Nanobody against a Macrococcus nuclear transport factor 2 family protein: interface notes

The nanobody covers a mixed face of the target: one long helix, a shorter helix beside it, neighbouring strands and the loops at their edge. The helices and strands offer greasy and aromatic side chains, while the rim is polar and charged, with both acids and arginines in reach. The target is a nuclear transport factor 2 family protein from Macrococcus, possibly one domain of it. Nothing here is measured in a lab: the structures are computed, and each effect is called from how a structure prediction model scores the interface.

Target sequence: MAYINFIMGWKNQDLQVLKEICDPGLKVFFVDSDNQQIEYDYHQFINLLDIRFQNVQDWQFDIINRYNRYDEELILSNVTRENSQQELIEPLAFCIFTFKKSKEPKLIRMYMETKLNQQKY
Starting nanobody sequence: QVQLVETGGGLVQAGGSLRLSCVASGGTISKFLMGWFRQAPGKERDFVAGISASGRYTYYQDSVKGRFTISRDNAKNTVYLQMNSLKPEDTAVYYCKAELFDEDSWYILRVVWGRGTLVTVSS

The predicted pose of the binder on its target:
């Protein structure tokens, strides 16, 4: 299943695997508590991961559900991240990974809500 | 604050080569995504090439693949664009761009542009 290979590539911080699974037309969306939606293309996302993967991180993915829409599969997941010093950097984020169904499935869209269940003060 | 200055532009005949340099000052660029863009007269600014902070990932607009090479030397705080087999269609002002991604969040913290350097390719 394409999403398993993607998640394992991410957890192993294997940028080459992720570059191969991500469609070159990928759009990535991030939303946080400041009511901003940020859109990155493939290259910006790969660069962001290249930076993140300079240090070992502990990424956890908790699959909530799966939906199908025509030739797409949507994977809903909670995500957490601890840095190499075991500091909780992303306590809770929610992601939707959208894969194009094909013989070689590709990630075509990613949506992430960040900093969930956090207090600002 | 990081500032970018492009050099190496000029007049060159078709088929010729130029090497552009983008020298940063006021801070290091080792953590920045770096790119080259160009703007021809009457056109919008178009992407040309990009290089990741580590230098391990490069990417190019299709029209320049195989002819242009982006590279970086973080010790010299500099990004290069080697332009070979130049065509009149490559005539433009070339701009260097730097994007600093936050180490922990998903935000771009800073975007910096250079002032540009003119490349003219004559037939």
């Amino acid at each position: 299943m394409a999403y398993i290979n993607f998640i394992m590539g991410w957890k192993n911080q294997d940028l080459q695997v992720l570059k191969e699974i991500c469609d070159p037309g990928l759009k990535v969306f991030f939303v946080d508590s400041d009511n901003q939606q940020i859109e990155y293309d493939y290259h910006q996302f790969i660069n962001l991961l290249d930076i993140r993967f300079q240090n070992v991180q502990d990424w956890q993915f908790d699959i909530i559900n799966r939906y199908n829409r025509y030739d797409e599969e949507l994977i809903l997941s909670n995500v957490t991240r601890e840095n190499s010093q075991q500091e909780l950097i992303e306590p809770l984020a929610f992601c939707i990974f959208t894969f194009k169904k094909s013989k070689e499935p590709k990630l075509i869209r990613m949506y992430m809500e960040t900093k969930l269940n956090q207090q600002k003060y | 604050q990081v500032q970018l200055v492009e050099t190496g532009g000029g007049l060159v005949q078709a088929g010729g080569s130029l090497r552009l340099s983008c020298v940063a000052s006021g801070g290091t660029i080792s953590k920045f995504l770096m790119g080259w863009f160009r703007q021809a007269p009457g056109k919008e600014r178009d992407f040309v090439a990009g290089i990741s902070a580590s230098g391990r990932y490069t990417y190019y607009q299709d029209s320049v693949k195989g002819r242009f090479t982006i590279s970086r030397d973080n010790a010299k705080n500099t990004v290069y664009l080697q332009m070979n087999s130049l065509k009149p269609e490559d005539t433009a002002v070339y701009y260097c761009k730097a994007e600093l991604f936050d180490e922990d969040s998903w935000y771009i913290l800073r975007v910096v542009w250079g002032r540009g350097t003119l490349v003219t390719v004559s037939s």

Residues are numbered sequentially along each chain, so antibody numbering schemes do not apply. In the starting design, CDR2 sits over the long helix: binder Ser52 and Ser54 hydrogen-bond to target Asp50, Arg56 forms a salt bridge with the same acid, and Tyr57 and Tyr59 lie against His43. Leu33 in CDR1 touches Asn47. CDR3 does the rest. Its Phe101 sits among Tyr40, Gln44, Leu48 and Ile51, Trp106 reaches Trp10, Phe30, Leu48 and Met112, and several backbone hydrogen bonds run to Arg52, Arg81 and Tyr40.

Evaluated: serine 54 to valine together with phenylalanine 101 to tyrosine. This mutant is predicted to bind more weakly than the working design, which stays as it is. Ser54 loses its hydroxyl, and with it the means to hydrogen-bond to Asp50; Phe101 gains one in a largely greasy pocket. Either polarity change could hurt, but the model places neither new side chain reliably, and the pair cannot be separated.

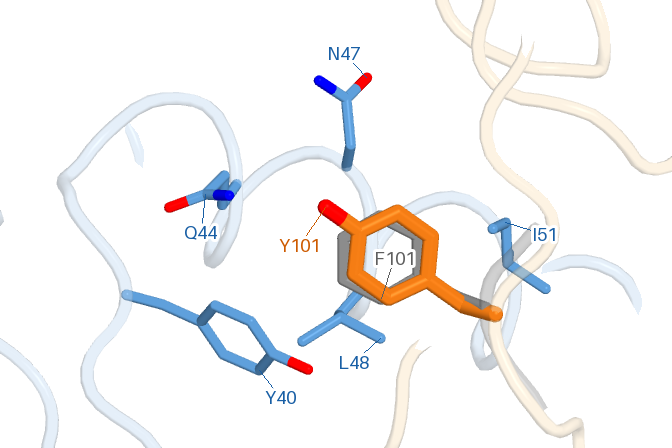
Phenylalanine 101 to tyrosine in close-up, with the old side chain gray, the new one orange, and target residues Tyr40, Gln44, Asn47, Leu48 and Ile51 blue. Here and below, any dashes link polar atoms that lie close in one sampled model; the description keeps to bonds found in a majority of the models.

The predicted outcome of phenylalanine 101 to valine for engagement of the target is a loss, and the mutation is not kept. In the working design the Phe101 ring lies against Tyr40, Gln44, Leu48 and Ile51. Valine is greasy too, but smaller and not aromatic, so it probably fills less of this pocket. Its position is too uncertain to read contacts from.

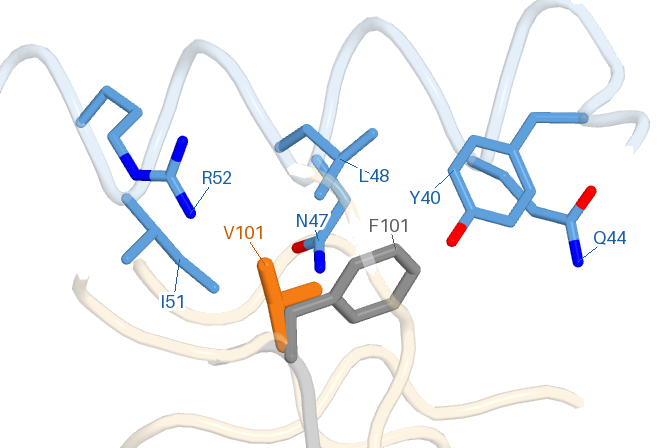
Phenylalanine 101 to valine, shown with target residues Tyr40, Gln44, Asn47, Leu48, Ile51 and Arg52.

Tagged with glutamate 103 to proline and tyrosine 107 to arginine, the binder is now predicted to bind the target less readily, so the working design is unchanged. Glu103 holds Arg52 through its backbone, while Tyr107 hydrogen-bonds to Asp32 and rests on Ile38. Proline restricts the backbone, which may disturb the first of these. The new contacts are not resolved with confidence, and the two mutations are not tested apart.

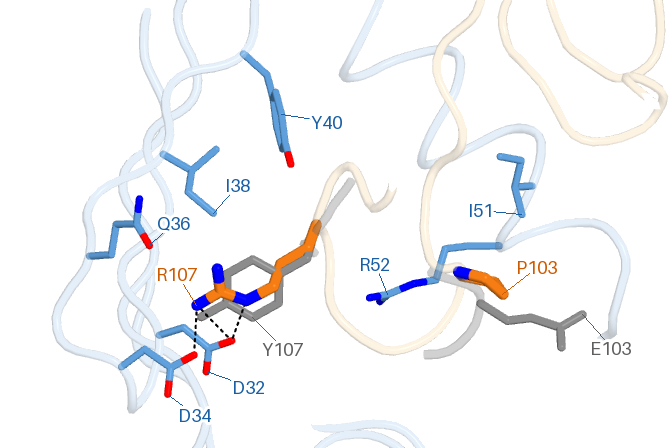
Glutamate 103 to proline and tyrosine 107 to arginine, with target residues Asp32, Asp34, Gln36, Ile38, Tyr40, Ile51 and Arg52.

Our model suggests that aspartate 104 to phenylalanine hinders recognition of the target; the working design stands. Asp104 sits at the tip of CDR3, where its backbone hydrogen-bonds to Arg81 and its side chain lies against Ile89. Phenylalanine could in principle suit Ile89, but it gives up a negative charge close to an arginine, a plausible reason for the drop. The model does not settle on a pose for the new ring.

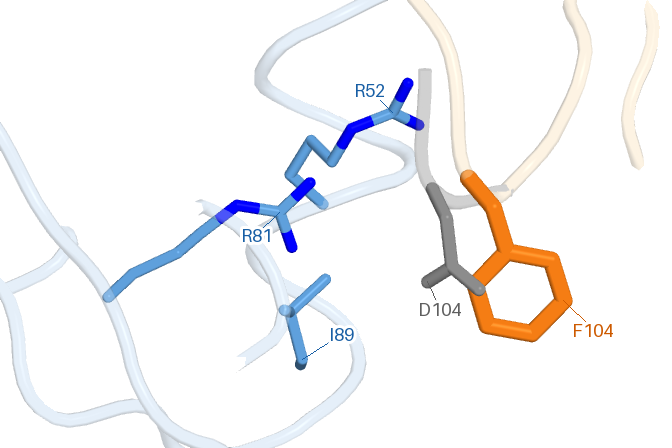
Aspartate 104 to phenylalanine, with target residues Arg52, Arg81 and Ile89.

The aspartate 104 to tyrosine substitution is predicted to reduce affinity for the target, and it is set aside. The contacts at stake are again those to Arg81 and Ile89. Tyrosine brings back some polarity with its hydroxyl but not the negative charge, so the same inference holds. Here too the modelled position of the side chain is unreliable.

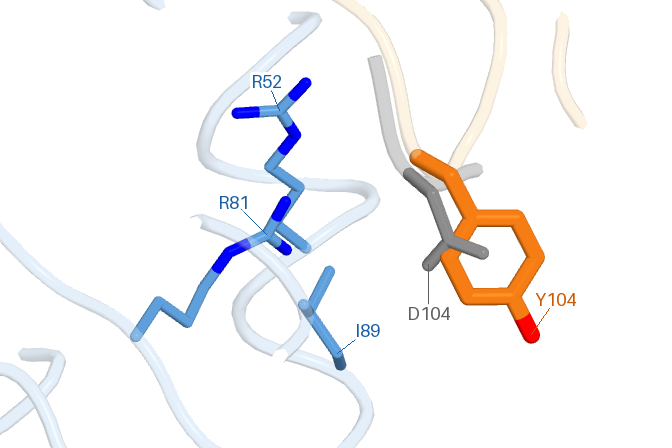
Aspartate 104 to tyrosine, with target residues Arg52, Arg81 and Ile89.

Evaluated: serine 54 to glutamine together with glutamate 103 to serine. The mutant is predicted to bind more weakly than the working design, which carries on unaltered. Binder Gln54 now lies against the target's own Gln54, and the hydrogen bond from position 54 to Asp50 is gone. Ser103 keeps the backbone hydrogen bond to Arg52, and Leu33 picks up Gln44. The lost bond to Asp50 fits the result, though the loss of Glu103's charge cannot be excluded.

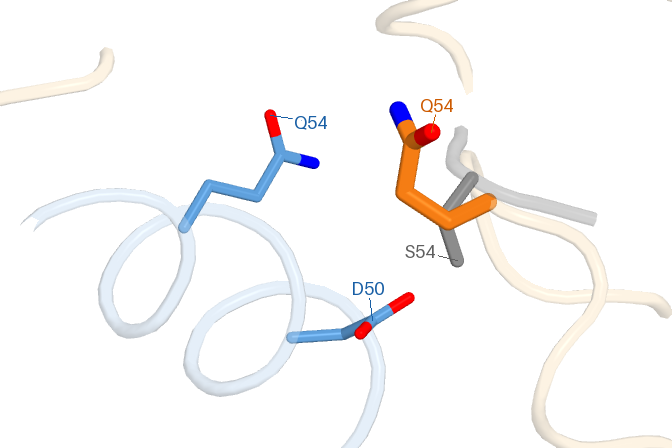
Serine 54 to glutamine, with target residues Asp50 and Gln54.

The outcome of glutamate 99 to glycine for engagement of the target is predicted to be a large loss, so glutamate stays. Glu99 lies near the base of CDR3 and has only a light contact with Gln44, which does not account for so big an effect. Glycine makes a backbone more flexible, and a looser CDR3 is one possible reason. The mutant's pose is too unsure to check this.

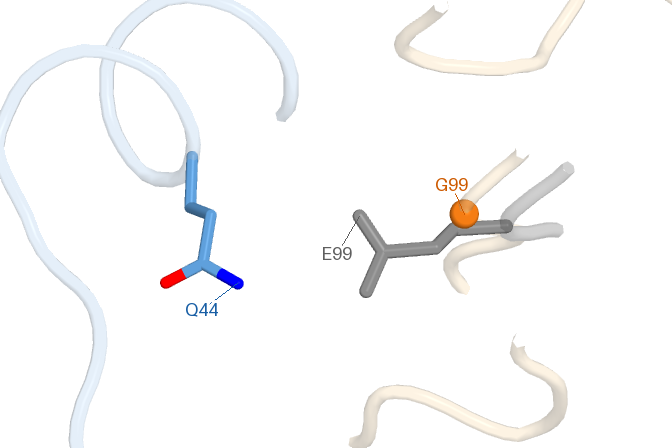
Glutamate 99 to glycine, with target residue Gln44.

Tagged with phenylalanine 101 to isoleucine and isoleucine 108 to phenylalanine, the binder is predicted to bind the target far less readily, and neither mutation is kept. The swap moves the aromatic ring from 101 to 108, which in the working design rests on Tyr40 and hydrogen-bonds to it through the backbone. Total greasiness hardly changes, so the placement of size and aromaticity probably matters. No trustworthy contacts are available for either residue.

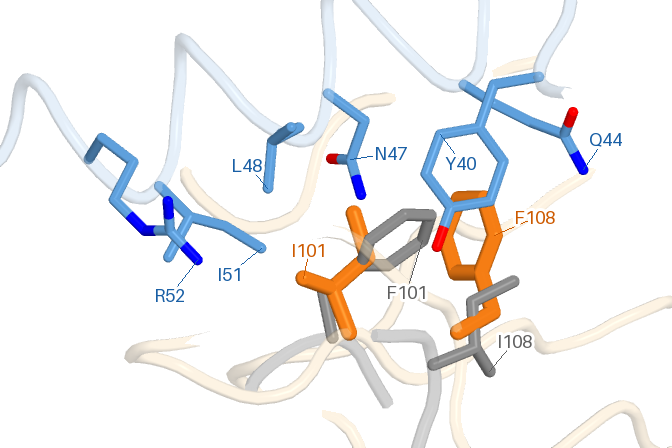
Phenylalanine 101 to isoleucine and isoleucine 108 to phenylalanine, with target residues Tyr40, Gln44, Asn47, Leu48, Ile51 and Arg52.

Our model suggests that phenylalanine 101 to aspartate with aspartate 104 to serine strongly hinders recognition of the target. The working design remains the reference. One mutation puts a charge where Phe101 meets Leu48 and Ile51; the other removes a charge near Arg81. Both changes run against the polarity of their surroundings, but their shares in the loss are unknown, and the new side chains have no dependable placement.

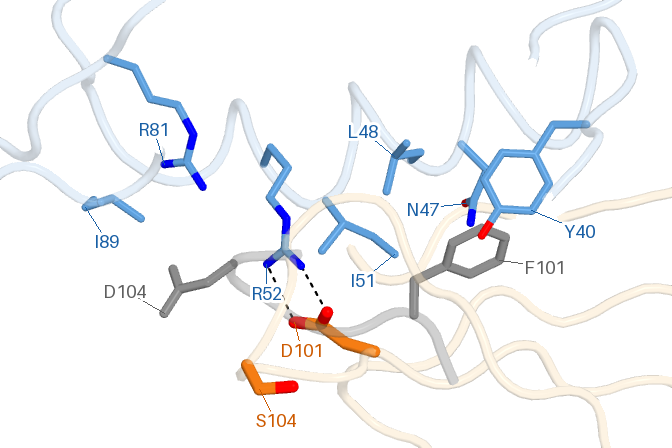
Phenylalanine 101 to aspartate and aspartate 104 to serine, with target residues Tyr40, Asn47, Leu48, Ile51, Arg52, Arg81 and Ile89.

The tryptophan 106 to asparagine substitution is predicted to enhance affinity for the target, and it is carried forward. Trp106 touches Trp10, Phe30, Leu48 and Met112; Asn106 keeps only Phe30 of these. It also keeps the backbone hydrogen bond to Tyr40 and adds one to Arg52, which its polar amide probably makes possible. Nearby, Glu103 gains Gln57 and contact with Arg52, while Ser52 loses its bond to Asp50 and Asp102 its backbone bond to Arg52.

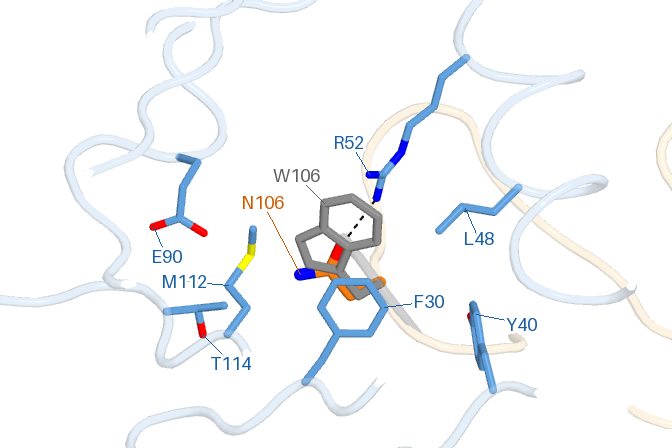
Tryptophan 106 to asparagine, with target residues Phe30, Tyr40, Leu48, Arg52, Glu90, Met112 and Thr114.

Evaluated: isoleucine 108 to leucine. This mutant is predicted to bind more weakly than the working design, which keeps isoleucine. Leu108 makes the same contacts as before, resting on Tyr40 and hydrogen-bonding to it through the backbone. What disappears is at Glu103: its contact with Arg52 and its hydrogen bonds to Gln57 and the backbone of Ser84. The different branching of leucine may shift the loop slightly, but the local contacts do not explain the effect.

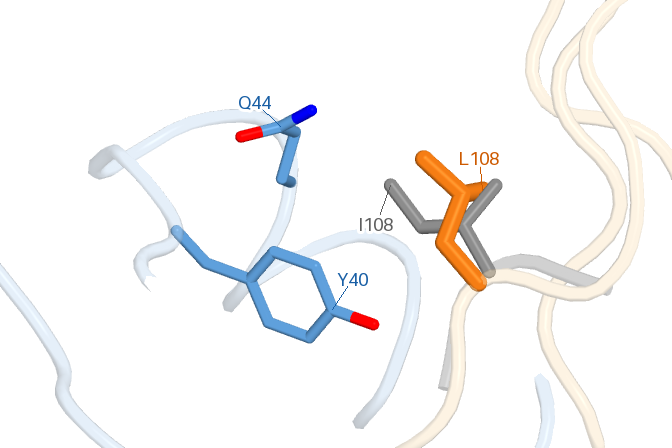
Isoleucine 108 to leucine, with target residues Tyr40 and Gln44.

The outcome of leucine 33 to alanine for engagement of the target is predicted to be a large improvement, and alanine joins the working design. Leu33 touches Gln44 and Asn47; Ala33 keeps only Asn47. Around it, Ser52 now meets Asp50, the Ala53 backbone hydrogen bond moves from Asn47 to Asp50, and Tyr59 bonds to Asn47, while Glu103 loses contact with Arg52. The smaller side chain may let CDR2 settle better on the helix.

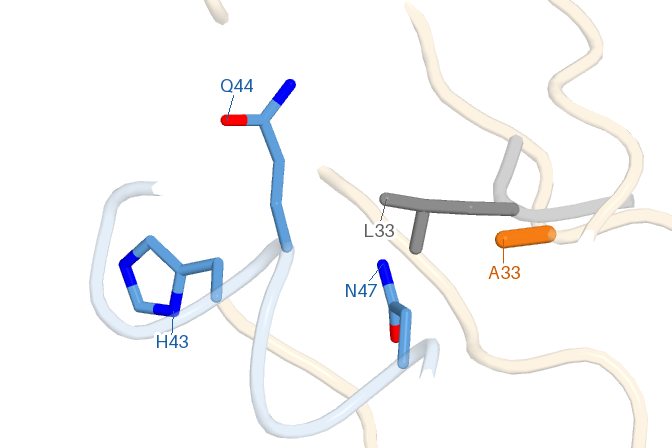
Leucine 33 to alanine, with target residues His43, Gln44 and Asn47.

Tagged with serine 52 to threonine and tyrosine 59 to isoleucine, the binder is predicted to bind the target more readily, and both mutations are retained. Thr52 still lies against Asp50. Ile59 gives up the hydrogen bond to Asn47 but touches Tyr42, His43 and Ile46, a greasier set that may suit it. Framework Phe37 and Phe47 now reach His43, and Tyr57 shifts from His43 and Ile46 to Leu15. The gain belongs to the pair.

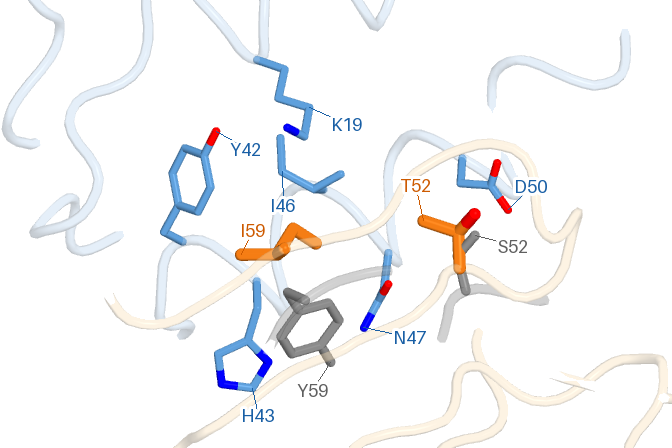
Serine 52 to threonine and tyrosine 59 to isoleucine, with target residues Lys19, Tyr42, His43, Ile46, Asn47 and Asp50.

Our model suggests that aspartate 102 to proline greatly hinders recognition of the target, so aspartate stays. Asp102 has only slight contact with Leu48, Ile51 and Arg52. Pro102 gains a backbone hydrogen bond to Arg52, yet Glu103 loses its own, Phe101 loses Ile51 and Phe37 loses His43. Proline's rigidity probably reshapes the loop, at a cost the new contacts do not repay.

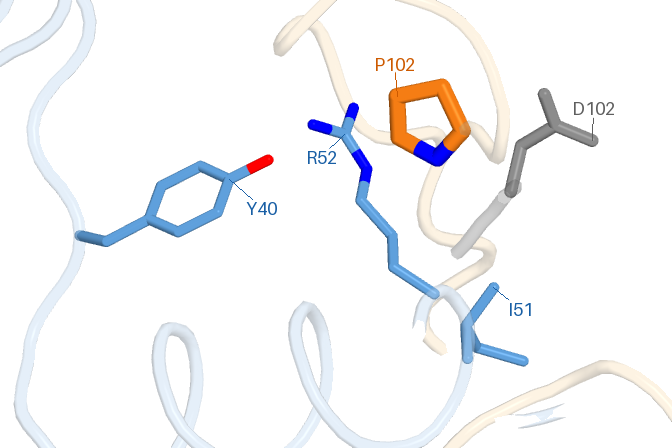
Aspartate 102 to proline, with target residues Tyr40, Ile51 and Arg52.

The phenylalanine 101 to leucine substitution is predicted to reduce affinity for the target, and the working design keeps its ring. Phe101 touches Tyr40, Gln44, Asn47, Leu48 and Ile51; Leu101 holds only Asn47 and Leu48. The backbone hydrogen bond from Ile108 to Tyr40 also goes. Leucine is greasy but smaller and not aromatic, which likely explains the narrower reach.

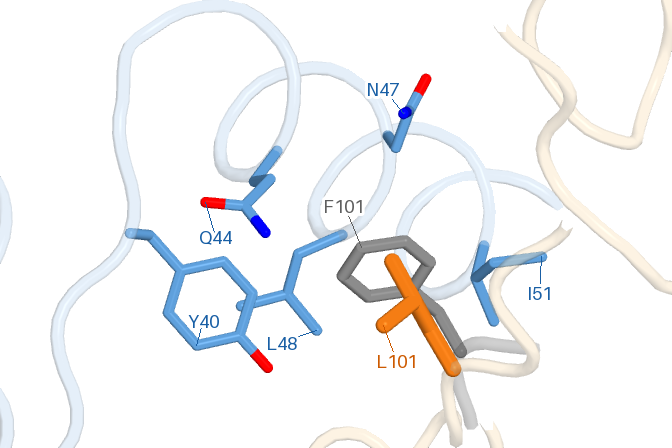
Phenylalanine 101 to leucine, with target residues Tyr40, Gln44, Asn47, Leu48 and Ile51.

Evaluated: aspartate 104 to glutamine. The mutant is predicted to bind much more weakly than the working design, and aspartate is kept. Asp104 hydrogen-bonds to Arg81 through its backbone and to Asn83, and touches Ile89. Gln104 loses all of these for a backbone bond to Arg52. Although Asp104 sits close to the like-charged Glu87, removing its charge does not help; losing a negative group near Arg81 is the likelier influence.

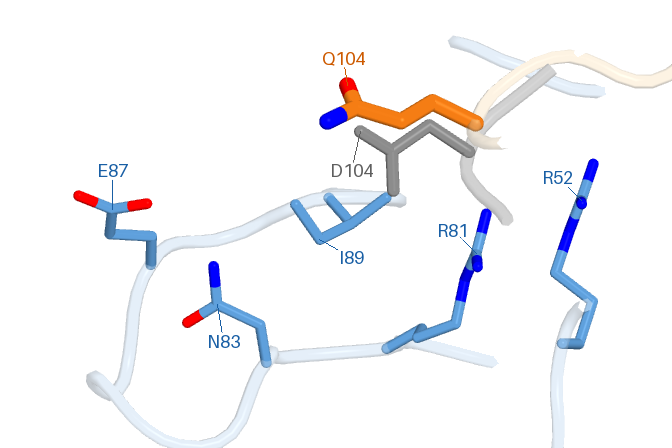
Aspartate 104 to glutamine, with target residues Arg52, Arg81, Asn83, Glu87 and Ile89.

The outcome of threonine 52 to arginine for engagement of the target is predicted to be a large loss, and threonine remains. Thr52 lies against Asp50, so a positive charge might look welcome. Arginine is also far longer, and its bulk may be hard to fit between CDR2 and the helix. The model gives no firm pose, so this stays a guess.

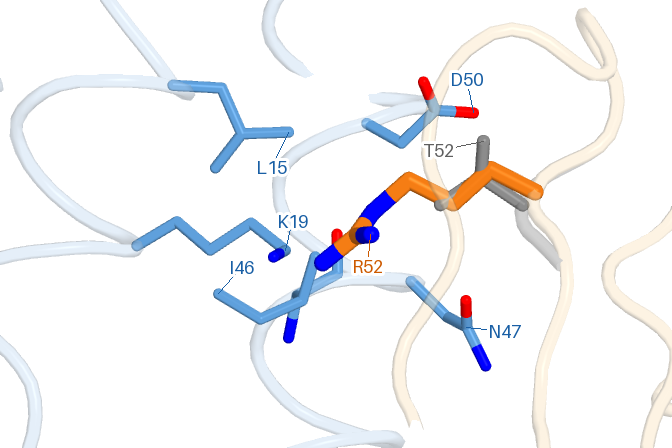
Threonine 52 to arginine, laid onto the earlier design's pose, with target residues Leu15, Lys19, Ile46, Asn47 and Asp50.

The best design overall is therefore the working design with Ala33, Thr52, Ile59 and Asn106, predicted to bind far more strongly than the start.

Final nanobody sequence: QVQLVETGGGLVQAGGSLRLSCVASGGTISKFAMGWFRQAPGKERDFVAGITASGRYTIYQDSVKGRFTISRDNAKNTVYLQMNSLKPEDTAVYYCKAELFDEDSNYILRVVWGRGTLVTVSS

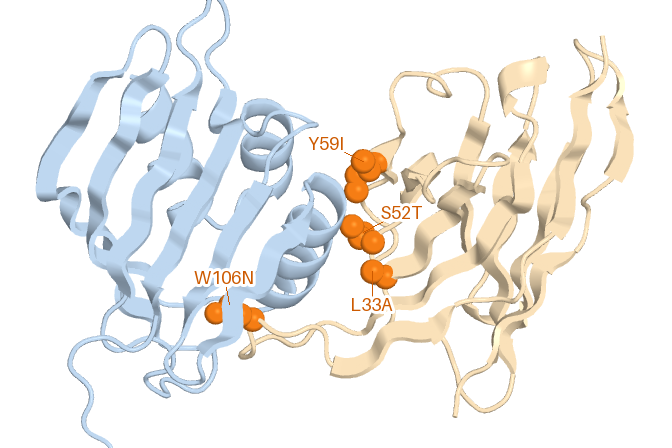
The whole final complex, with the target pale blue, the binder pale orange, and the side chains that differ from the start as orange spheres.

For this target, the predictions favor a CDR3 anchored by phenylalanine at 101, in the pocket of Tyr40, Gln44, Asn47, Leu48 and Ile51. Valine and leucine each lose on their own, and tyrosine, isoleucine and aspartate lose in company. Position 104 favors aspartate near Arg81 and Asn83: phenylalanine, tyrosine and glutamine all fall short. At 106, a small polar asparagine that can reach Arg52 is preferred to tryptophan, and at 108 isoleucine is preferred to leucine.

Over the long helix, the predictions favor small side chains: alanine at 33 beside Asn47, and threonine rather than arginine at 52 beside Asp50. Isoleucine at 59 suits Tyr42, His43 and Ile46, though its benefit is seen only together with threonine 52. Serine at 54, bonded to Asp50, looks worth keeping, but both of its replacements are tested alongside other mutations.

The changes to avoid are proline at 102, and probably at 103, and glycine at 99, where the loss is large but poorly explained by contacts. Glu103 also merits care, since it bonds to Gln57 and Ser84 in the final model, though no mutation there is tested alone. All of this is a guide to what the model prefers; whether any of these nanobodies binds is unknown.